A nanobody against a Streptomyces copper-transporting ATPase

How does a binder grip a surface that offers small side chains and bare backbone, with opposite charges close together? That is the problem posed by this site on a copper-transporting ATPase from Streptomyces, where a helix carrying lysine and arginine lies beside a strand carrying aspartate.

Here is the target, which may be a single domain of the protein: MTSTVTTPVTPPVSTTYAVAGMSCGHCKATLTRVIGELDGVTSVDVQVGSGRVTVTATTEPDDAAIAEVVDEAGYELTGRV

And here is the starting nanobody: QVQLVESGGGMVQPGGSLRLSCAASGFTFYDDEESWVRRAPGKGPEWVSDISVRDGSIYYADSVKGRFTISRDNAKNTLYLQMNSLKPEDTALYYCVKVEYEGKTVTESWGQGTQVTVSS

Folding the sequences together gives this model.
């Protein structure tokens, strides 16, 4: 018997973070780029007015990795919401 | 492709006013930000003001708050910057910048700039 092995469809994981320091207009572009370069990230939605960033990824995001790239960009990840 | 054409620059006395325009043509995304960025002689770029097309959020740099007003005419796909109470330190090349977002992709488009000179 021959069967085709199919991997389970892994649903995307969306996690929302609070990020401090988003007061400039270029913040959204910067955060989208740096977070979007992380492995597994498929979408980044930055809400500058509320200070929130929603990351959609193929697996659970690495909070430390996100915090690091956010910090390197000049902002501060303060936690999950 | 997006093309941005700035206009409205010129020479003005301190205390004067100018209105900059940026006409966008070509394809535009639903989720984008439009900005005015200036580069004064010997300085790096300064994001002066922006507006989010999606939710209407507006930002102003502290150096221009209360003097500059950003606005947009959606029907004409045109961005404006009303500059009042101009000072010599506002002298710079002013660029219109459009940033478009699709998932994690960020596309930045810049105009060629319009010169604003404030001197007596």
């Amino acid at each position: 018997m021959t069967s085709t092995v199919t991997t389970p469809v892994t649903p995307p994981v969306s996690t929302t973070y609070a990020v401090a320091g988003m007061s400039c207009g270029h913040c959204k572009a910067t955060l989208t780029r740096v977070i979007g370069e992380l492995d597994g990230v498929t979408s980044v939605d930055v809400q500058v007015g509320s200070g929130r960033v929603t990351v959609t990824a193929t697996t659970e995001p690495d909070d430390a990795a996100i915090a690091e790239v956010v910090d390197e960009a000049g902002y501060e990840l303060t936690g999950r919401v | 492709q997006v093309q941005l054409v700035e206009s409205g620059g010129g020479m003005v006395q301190p205390g004067g006013s100018l209105r900059l325009s940026c006409a966008a043509s070509g394809f535009t995304f639903y989720d984008d930000e439009e900005s005015w960025v200036r580069r004064a002689p010997g300085k790096g770029p300064e994001w002066v003001s922006d507006i989010s097309v999606r939710d209407g959020s507006i930002y102003y740099a502290d150096s221009v708050k209360g003097r500059f007003t950003i606005s947009r005419d959606n029907a004409k796909n045109t961005l404006y910057l009303q500059m009042n109470s101009l000072k010599p330190e506002d002298t710079a090349l002013y660029y219109c910048v459009k940033v478009e977002y699709e998932g994690k992709t960020v596309t930045e488009s810049w105009g060629q700039g319009t010169q604003v000179t404030v001197s007596s």

Every structure and every effect on binding here is a computed estimate, plausible but never measured. Residues are numbered sequentially along each chain, without an antibody numbering scheme. Each step mutates the best binder so far, which we call the parent.

Step 1. We begin with tyrosine in place of Asp31, in CDR1, and glutamate in place of Tyr101, in CDR3: against the parent, the variant is predicted to bind far more weakly. In the parent, Asp31 forms a salt bridge with target Lys28. Tyr101 lies against target Lys28, Ala29 and Thr32 and hydrogen-bonds to the Ala29 backbone. The variant cannot be placed reliably on the target, and with a charge and a ring removed together, we cannot apportion the blame.

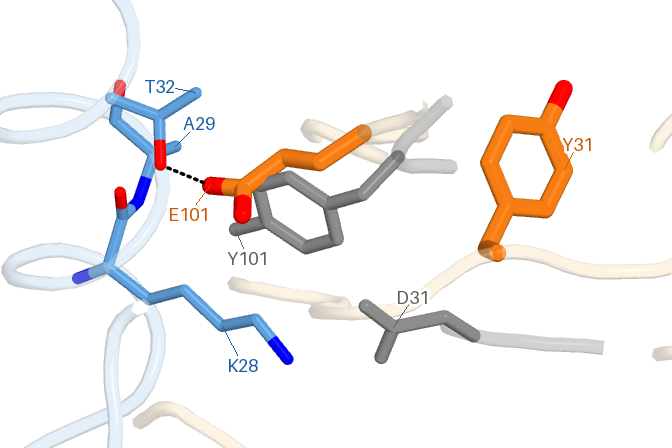
Tyrosine in place of Asp31 and glutamate in place of Tyr101, with old side chains gray, new ones orange, and target Lys28, Ala29 and Thr32 blue. Each close-up shows one of several predicted models, with close polar atoms joined by dashes; some don't hold up in repeat predictions, and the text doesn't count them.

Step 2. Glutamine in place of Lys104, in CDR3, is expected to impair binding. The lysine hydrogen-bonds to the backbone of target Gly36 and Val41 and rests against Gly36 and Thr42. The variant's position is uncertain, but a neutral amide may be a poorer partner for backbone carbonyls than a charged amine on a longer chain.

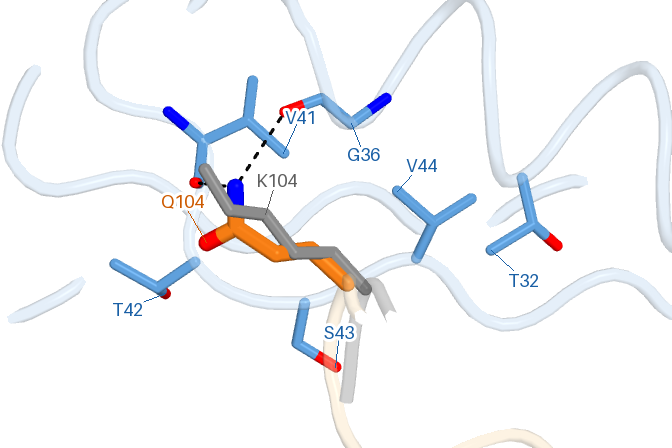
Glutamine in place of Lys104, with target residues including Gly36, Val41 and Thr42.

Step 3. Isoleucine in place of Glu108, also in CDR3, yields a much looser binder in the prediction. The glutamate only grazes target His26 and Ala29, and the variant has no dependable binding geometry. Such faint contacts do not explain so large a loss.

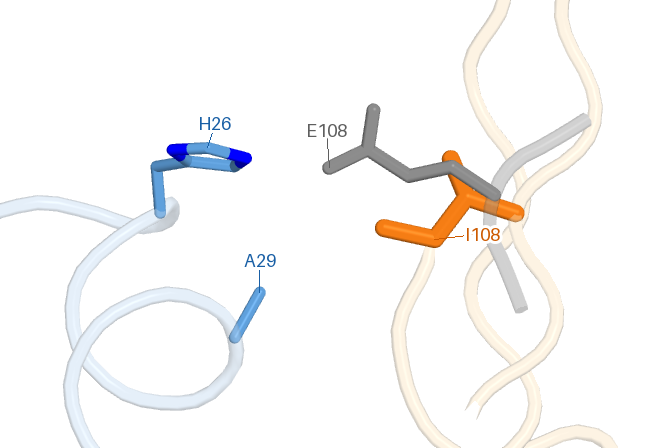
Isoleucine in place of Glu108, with the variant laid onto the parent's pose beside target His26 and Ala29.

Step 4. Carrying glutamine in place of Tyr101, the binder is predicted to bind worse than the parent. We cannot say with confidence where this variant sits. Glutamine can still form hydrogen bonds, so what it probably lacks is the broad ring that covers target Lys28, Ala29 and Thr32.

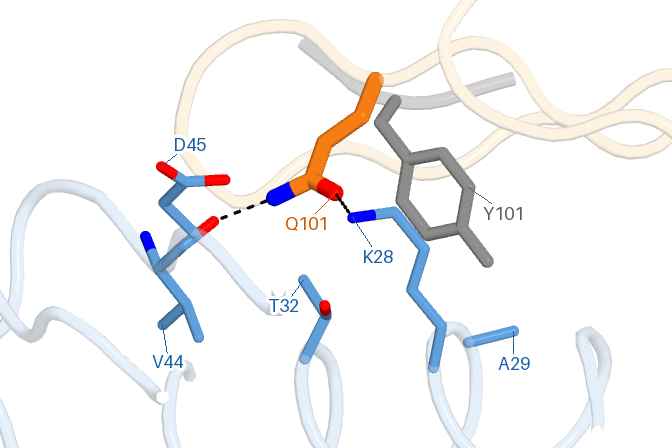
Glutamine in place of Tyr101, with target residues including Lys28, Ala29 and Thr32.

Step 5. Introduced into CDR2, aspartate in place of Ser57 produces a gain in predicted binding. The serine has no lasting contact with the target, whereas the aspartate hydrogen-bonds to the backbone of target Gly49. A carboxylate reaches farther than a serine hydroxyl and readily accepts a bond from a backbone amide, which may account for the gain. This variant becomes the parent.

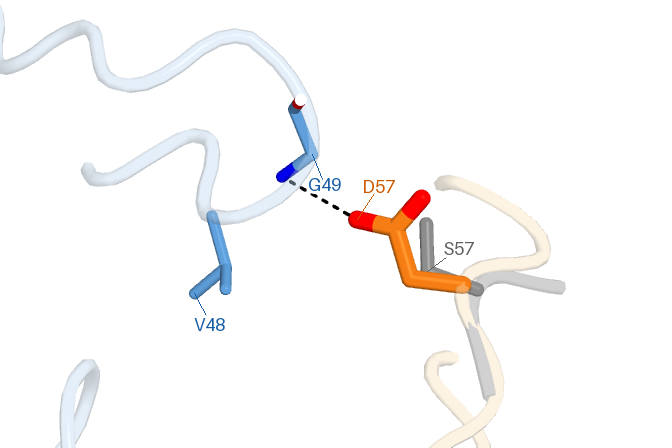
Aspartate in place of Ser57, with target Val48 and Gly49.

Step 6. Now take leucine in place of Asp55, in CDR2, with lysine in place of Gly103, in CDR3: compared with the parent, modelled binding is weaker. Asp55 brushes target Lys28 and Val46, while the leucine finds no regular partner. Lys103 keeps the glycine's backbone hydrogen bond to target Val44 and adds contact with Ser43, but the binder's Asp57 loses its bond to target Gly49. That loss may matter, though either mutation could be responsible.

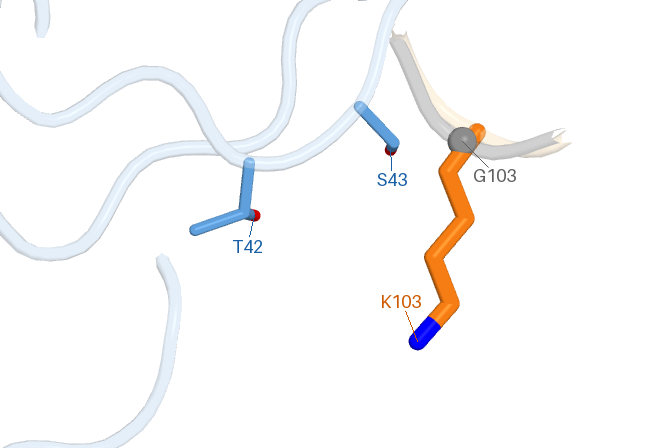
Lysine in place of Gly103, with target Thr42 and Ser43.

Step 7. Phenylalanine in place of Asp55 probably makes no real difference to computed binding. The ring settles against target Gln47, and the binder's Glu33 gains contact with target Gly25. The added contact apparently brings little net benefit, and we keep the parent.

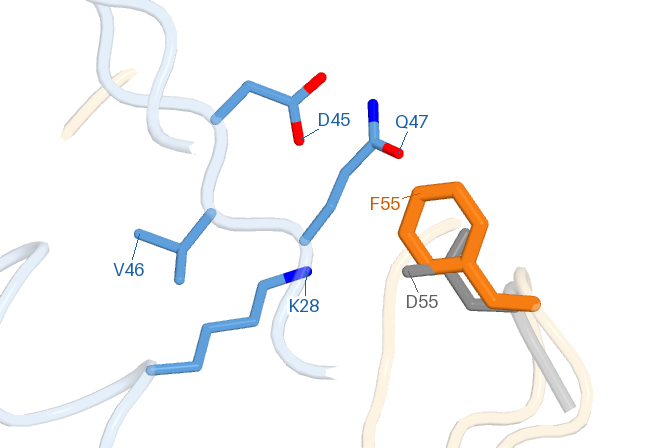
Phenylalanine in place of Asp55, with target Lys28, Asp45, Val46 and Gln47.

Step 8. Histidine in place of Arg54, in CDR2, yields what is predicted to be a looser binder. Although it sits near the like charge of target Lys28, the arginine forms a salt bridge with target Asp45 and a hydrogen bond to the Val46 backbone. Histidine keeps neither, presumably because it is shorter and mostly neutral. The binder's Asp57 also lets go of target Gly49, while its Glu108 gains contact with target Arg33.

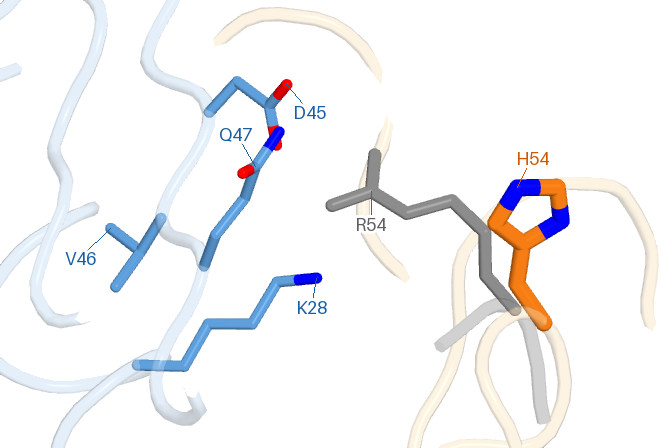
Histidine in place of Arg54, with target Lys28, Asp45, Val46 and Gln47.

Step 9. With tyrosine in place of Val99 and phenylalanine in place of Tyr101, both in CDR3, the binder is expected to bind better than the parent. Val99 hardly reaches target Ala29, but the larger tyrosine lies against both His26 and Ala29. Phe101 gives up the hydrogen bond to the target's Ala29 backbone and still covers Lys28, Ala29 and Thr32. Wider aromatic coverage of the helix is a plausible reason, though neither mutation is tested alone. Both are carried forward.

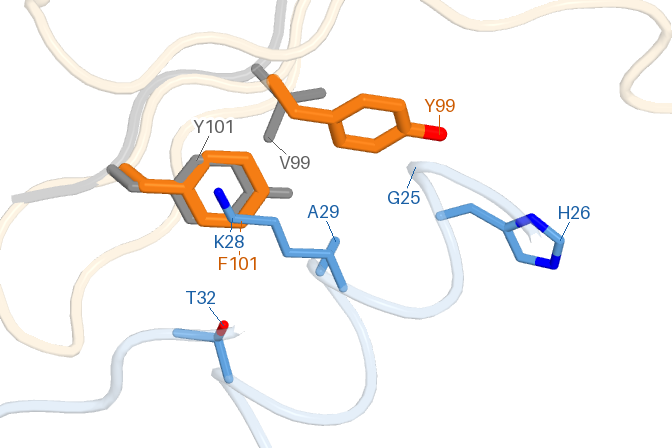
Tyrosine in place of Val99 and phenylalanine in place of Tyr101, with target Gly25, His26, Lys28, Ala29 and Thr32.

Step 10. Introduced into this new parent, tryptophan in place of Phe101 produces a large loss in predicted binding. Tryptophan still touches target Lys28, Ala29 and Thr32, and even adds a hydrogen bond to Thr32. The contacts do not explain the result, although the bulkier ring may fit less comfortably.

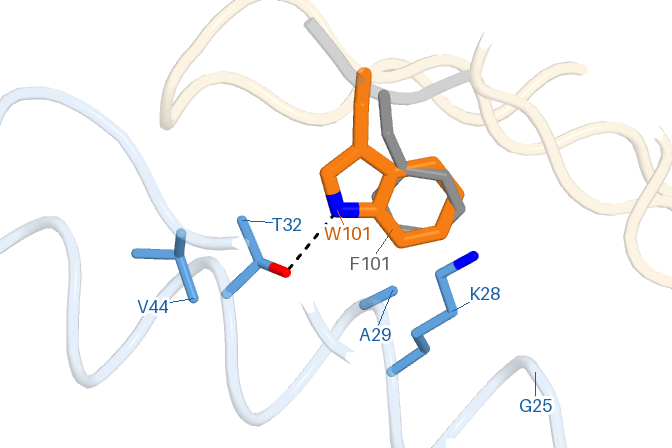
Tryptophan in place of Phe101, with target residues including Lys28, Ala29 and Thr32.

Step 11. So, asparagine in place of Asp31 versus the parent: the variant is predicted to bind more weakly. Asp31 pairs with target Lys28, despite the like charge of target Asp45 nearby, while asparagine makes no sustained contact. The binder's Glu33 picks up a salt bridge to that lysine, and its Asp50 loses a contact with target Gly25. Since asparagine is nearly the same shape as aspartate, the charge at this position seems to be what matters.

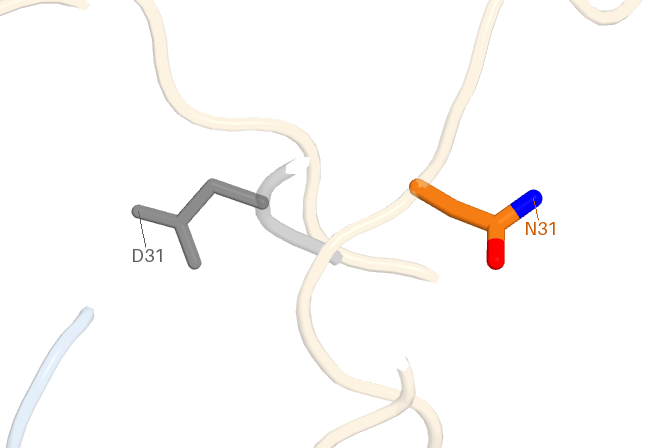
Asparagine in place of Asp31, with the parent laid onto the variant's pose and no target residue close enough to draw.

Step 12. Tyrosine in place of Asp31, this time alone, is expected to impair binding. The salt bridge to target Lys28 goes, and the ring finds nothing to hold. The binder's Arg54 also loses its bridge to target Asp45, along with its closeness to Lys28. This suggests that the charged residues here work as a network.

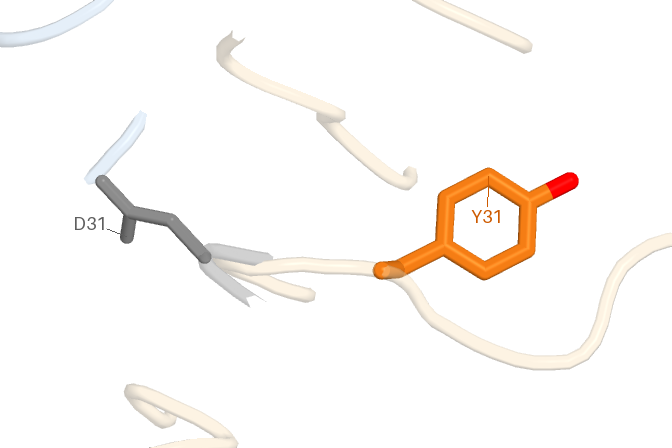
Tyrosine in place of Asp31, with the parent laid onto the variant's pose and no target residue within drawing range.

Step 13. Leucine in place of Phe101 yields a looser binder in the model. Leucine reaches target Lys28 and Ala29 but no longer Thr32. Target Lys28 also changes partners, leaving the binder's Asp31 for salt bridges with Asp32 and Asp55 and a hydrogen bond with Ser52. Taken with the glutamine and tryptophan variants, this suggests that position 101 prefers a single flat ring.

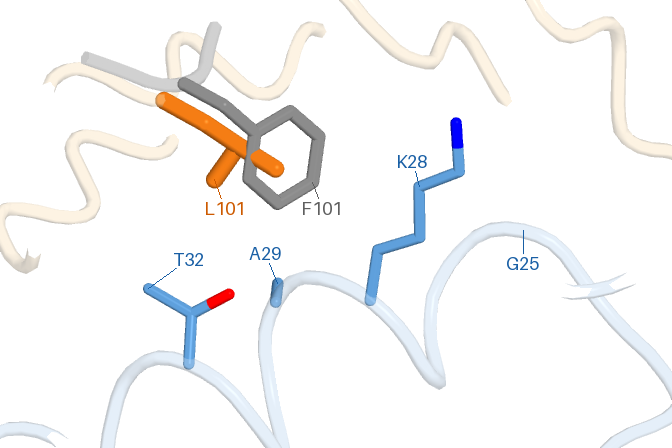
Leucine in place of Phe101, with target Gly25, Lys28, Ala29 and Thr32.

Step 14. Carrying glutamate in place of Tyr30, in CDR1, the binder is predicted to bind much like the parent. Neither side chain engages the target consistently, which may be why so large a chemical change is tolerated. Tyr30 stays.

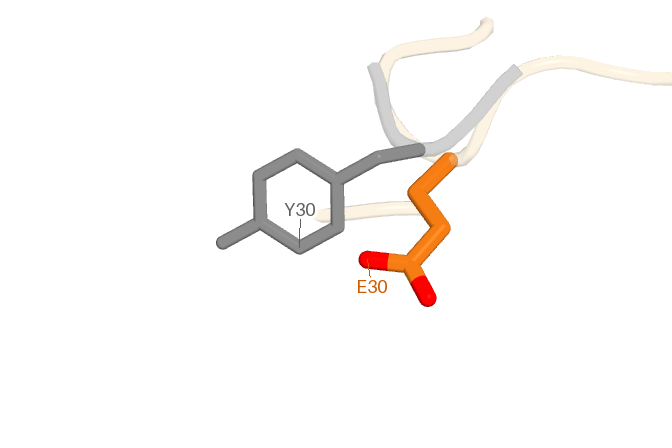
Glutamate in place of Tyr30, with no target residue near enough to show.

Step 15. Put into the parent, glutamine in place of Arg54 produces a loss in computed binding. It removes the positive charge near target Lys28, but also the salt bridge to target Asp45, and makes no stable contact of its own. As with histidine, the bridge appears to be worth more than relief from the repulsion.

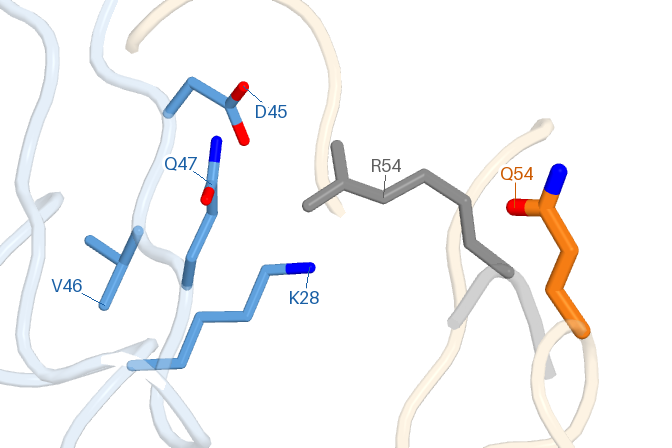
Glutamine in place of Arg54, with target Lys28, Asp45, Val46 and Gln47.

Step 16. Next, histidine in place of Glu33, in CDR1: against the parent, predicted binding is tighter. The glutamate lies against target Gly25 and Lys28 without forming a salt bridge. Histidine keeps those contacts, reaches target Val48 and hydrogen-bonds to the Gly25 backbone, so a polar ring seems to suit this spot better. Elsewhere, the binder's Tyr99 gains contact with target Gly25 as its Asp50 loses some, and its Phe101 slips off target Thr32. The histidine is carried forward.

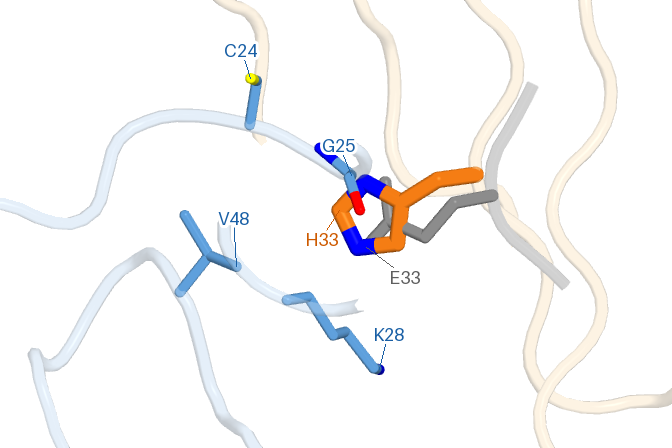
Histidine in place of Glu33, with target Cys24, Gly25, Lys28 and Val48.

Step 17. Asparagine in place of Asp32, in CDR1, is expected to improve binding. Neither residue holds a contact with the target, although the binder's Asp57 now also rests against target Val48. The effect may be indirect, perhaps through the shape or charge of the loop, and the contacts do not settle it. This mutation is kept.

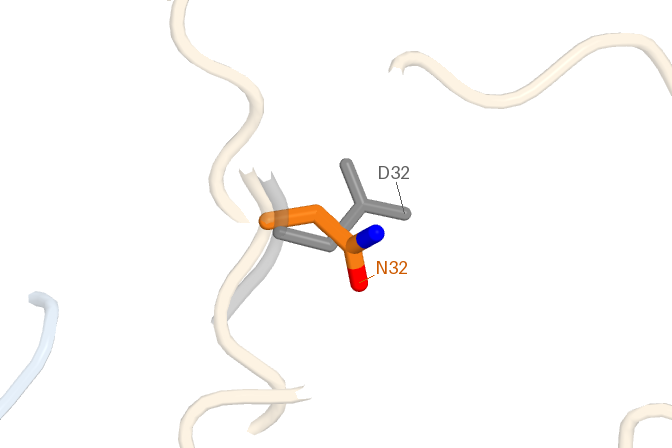
Asparagine in place of Asp32, with no target residue close enough to draw.

The best design of the series therefore carries Asn32, His33, Asp57, Tyr99 and Phe101. It is predicted to bind far better than the start, through a confidently modelled interface.

Here is its sequence: QVQLVESGGGMVQPGGSLRLSCAASGFTFYDNHESWVRRAPGKGPEWVSDISVRDGDIYYADSVKGRFTISRDNAKNTLYLQMNSLKPEDTALYYCVKYEFEGKTVTESWGQGTQVTVSS

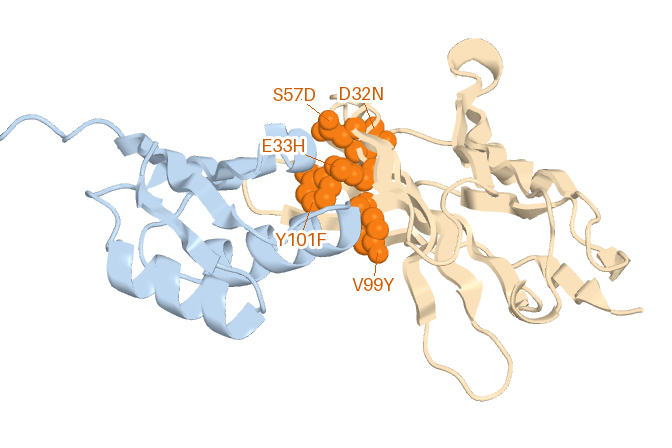
The whole final complex, with the target pale blue, the binder pale orange, and side chains that differ from the start as orange spheres.

So what does this target want from a binder? Over its helix, the predictions favor modestly sized rings: histidine at binder position 33, and tyrosine at 99 together with phenylalanine at 101. For its charges, they favor an aspartate at 31 facing target Lys28 and an arginine at 54 facing target Asp45. They also favor keeping glutamate at 108, which pairs with target Arg33 in the final model.

For the target's exposed backbone, the preferred partners are aspartate at binder position 57 and lysine at 104, while the binder's Gly103 pairs main chain to main chain with target Val44. The binder's Trp47, Asp50, Tyr59 and Val106 complete the interface, though no step tests them. Away from direct contact, asparagine is favored over aspartate at 32.

The predictions argue against removing the charges at 31, 54, 104 or 108, and against a larger ring or a nonaromatic side chain at 101. An extra contact, like that made by phenylalanine at 55 or tryptophan at 101, is not enough by itself to improve predicted binding.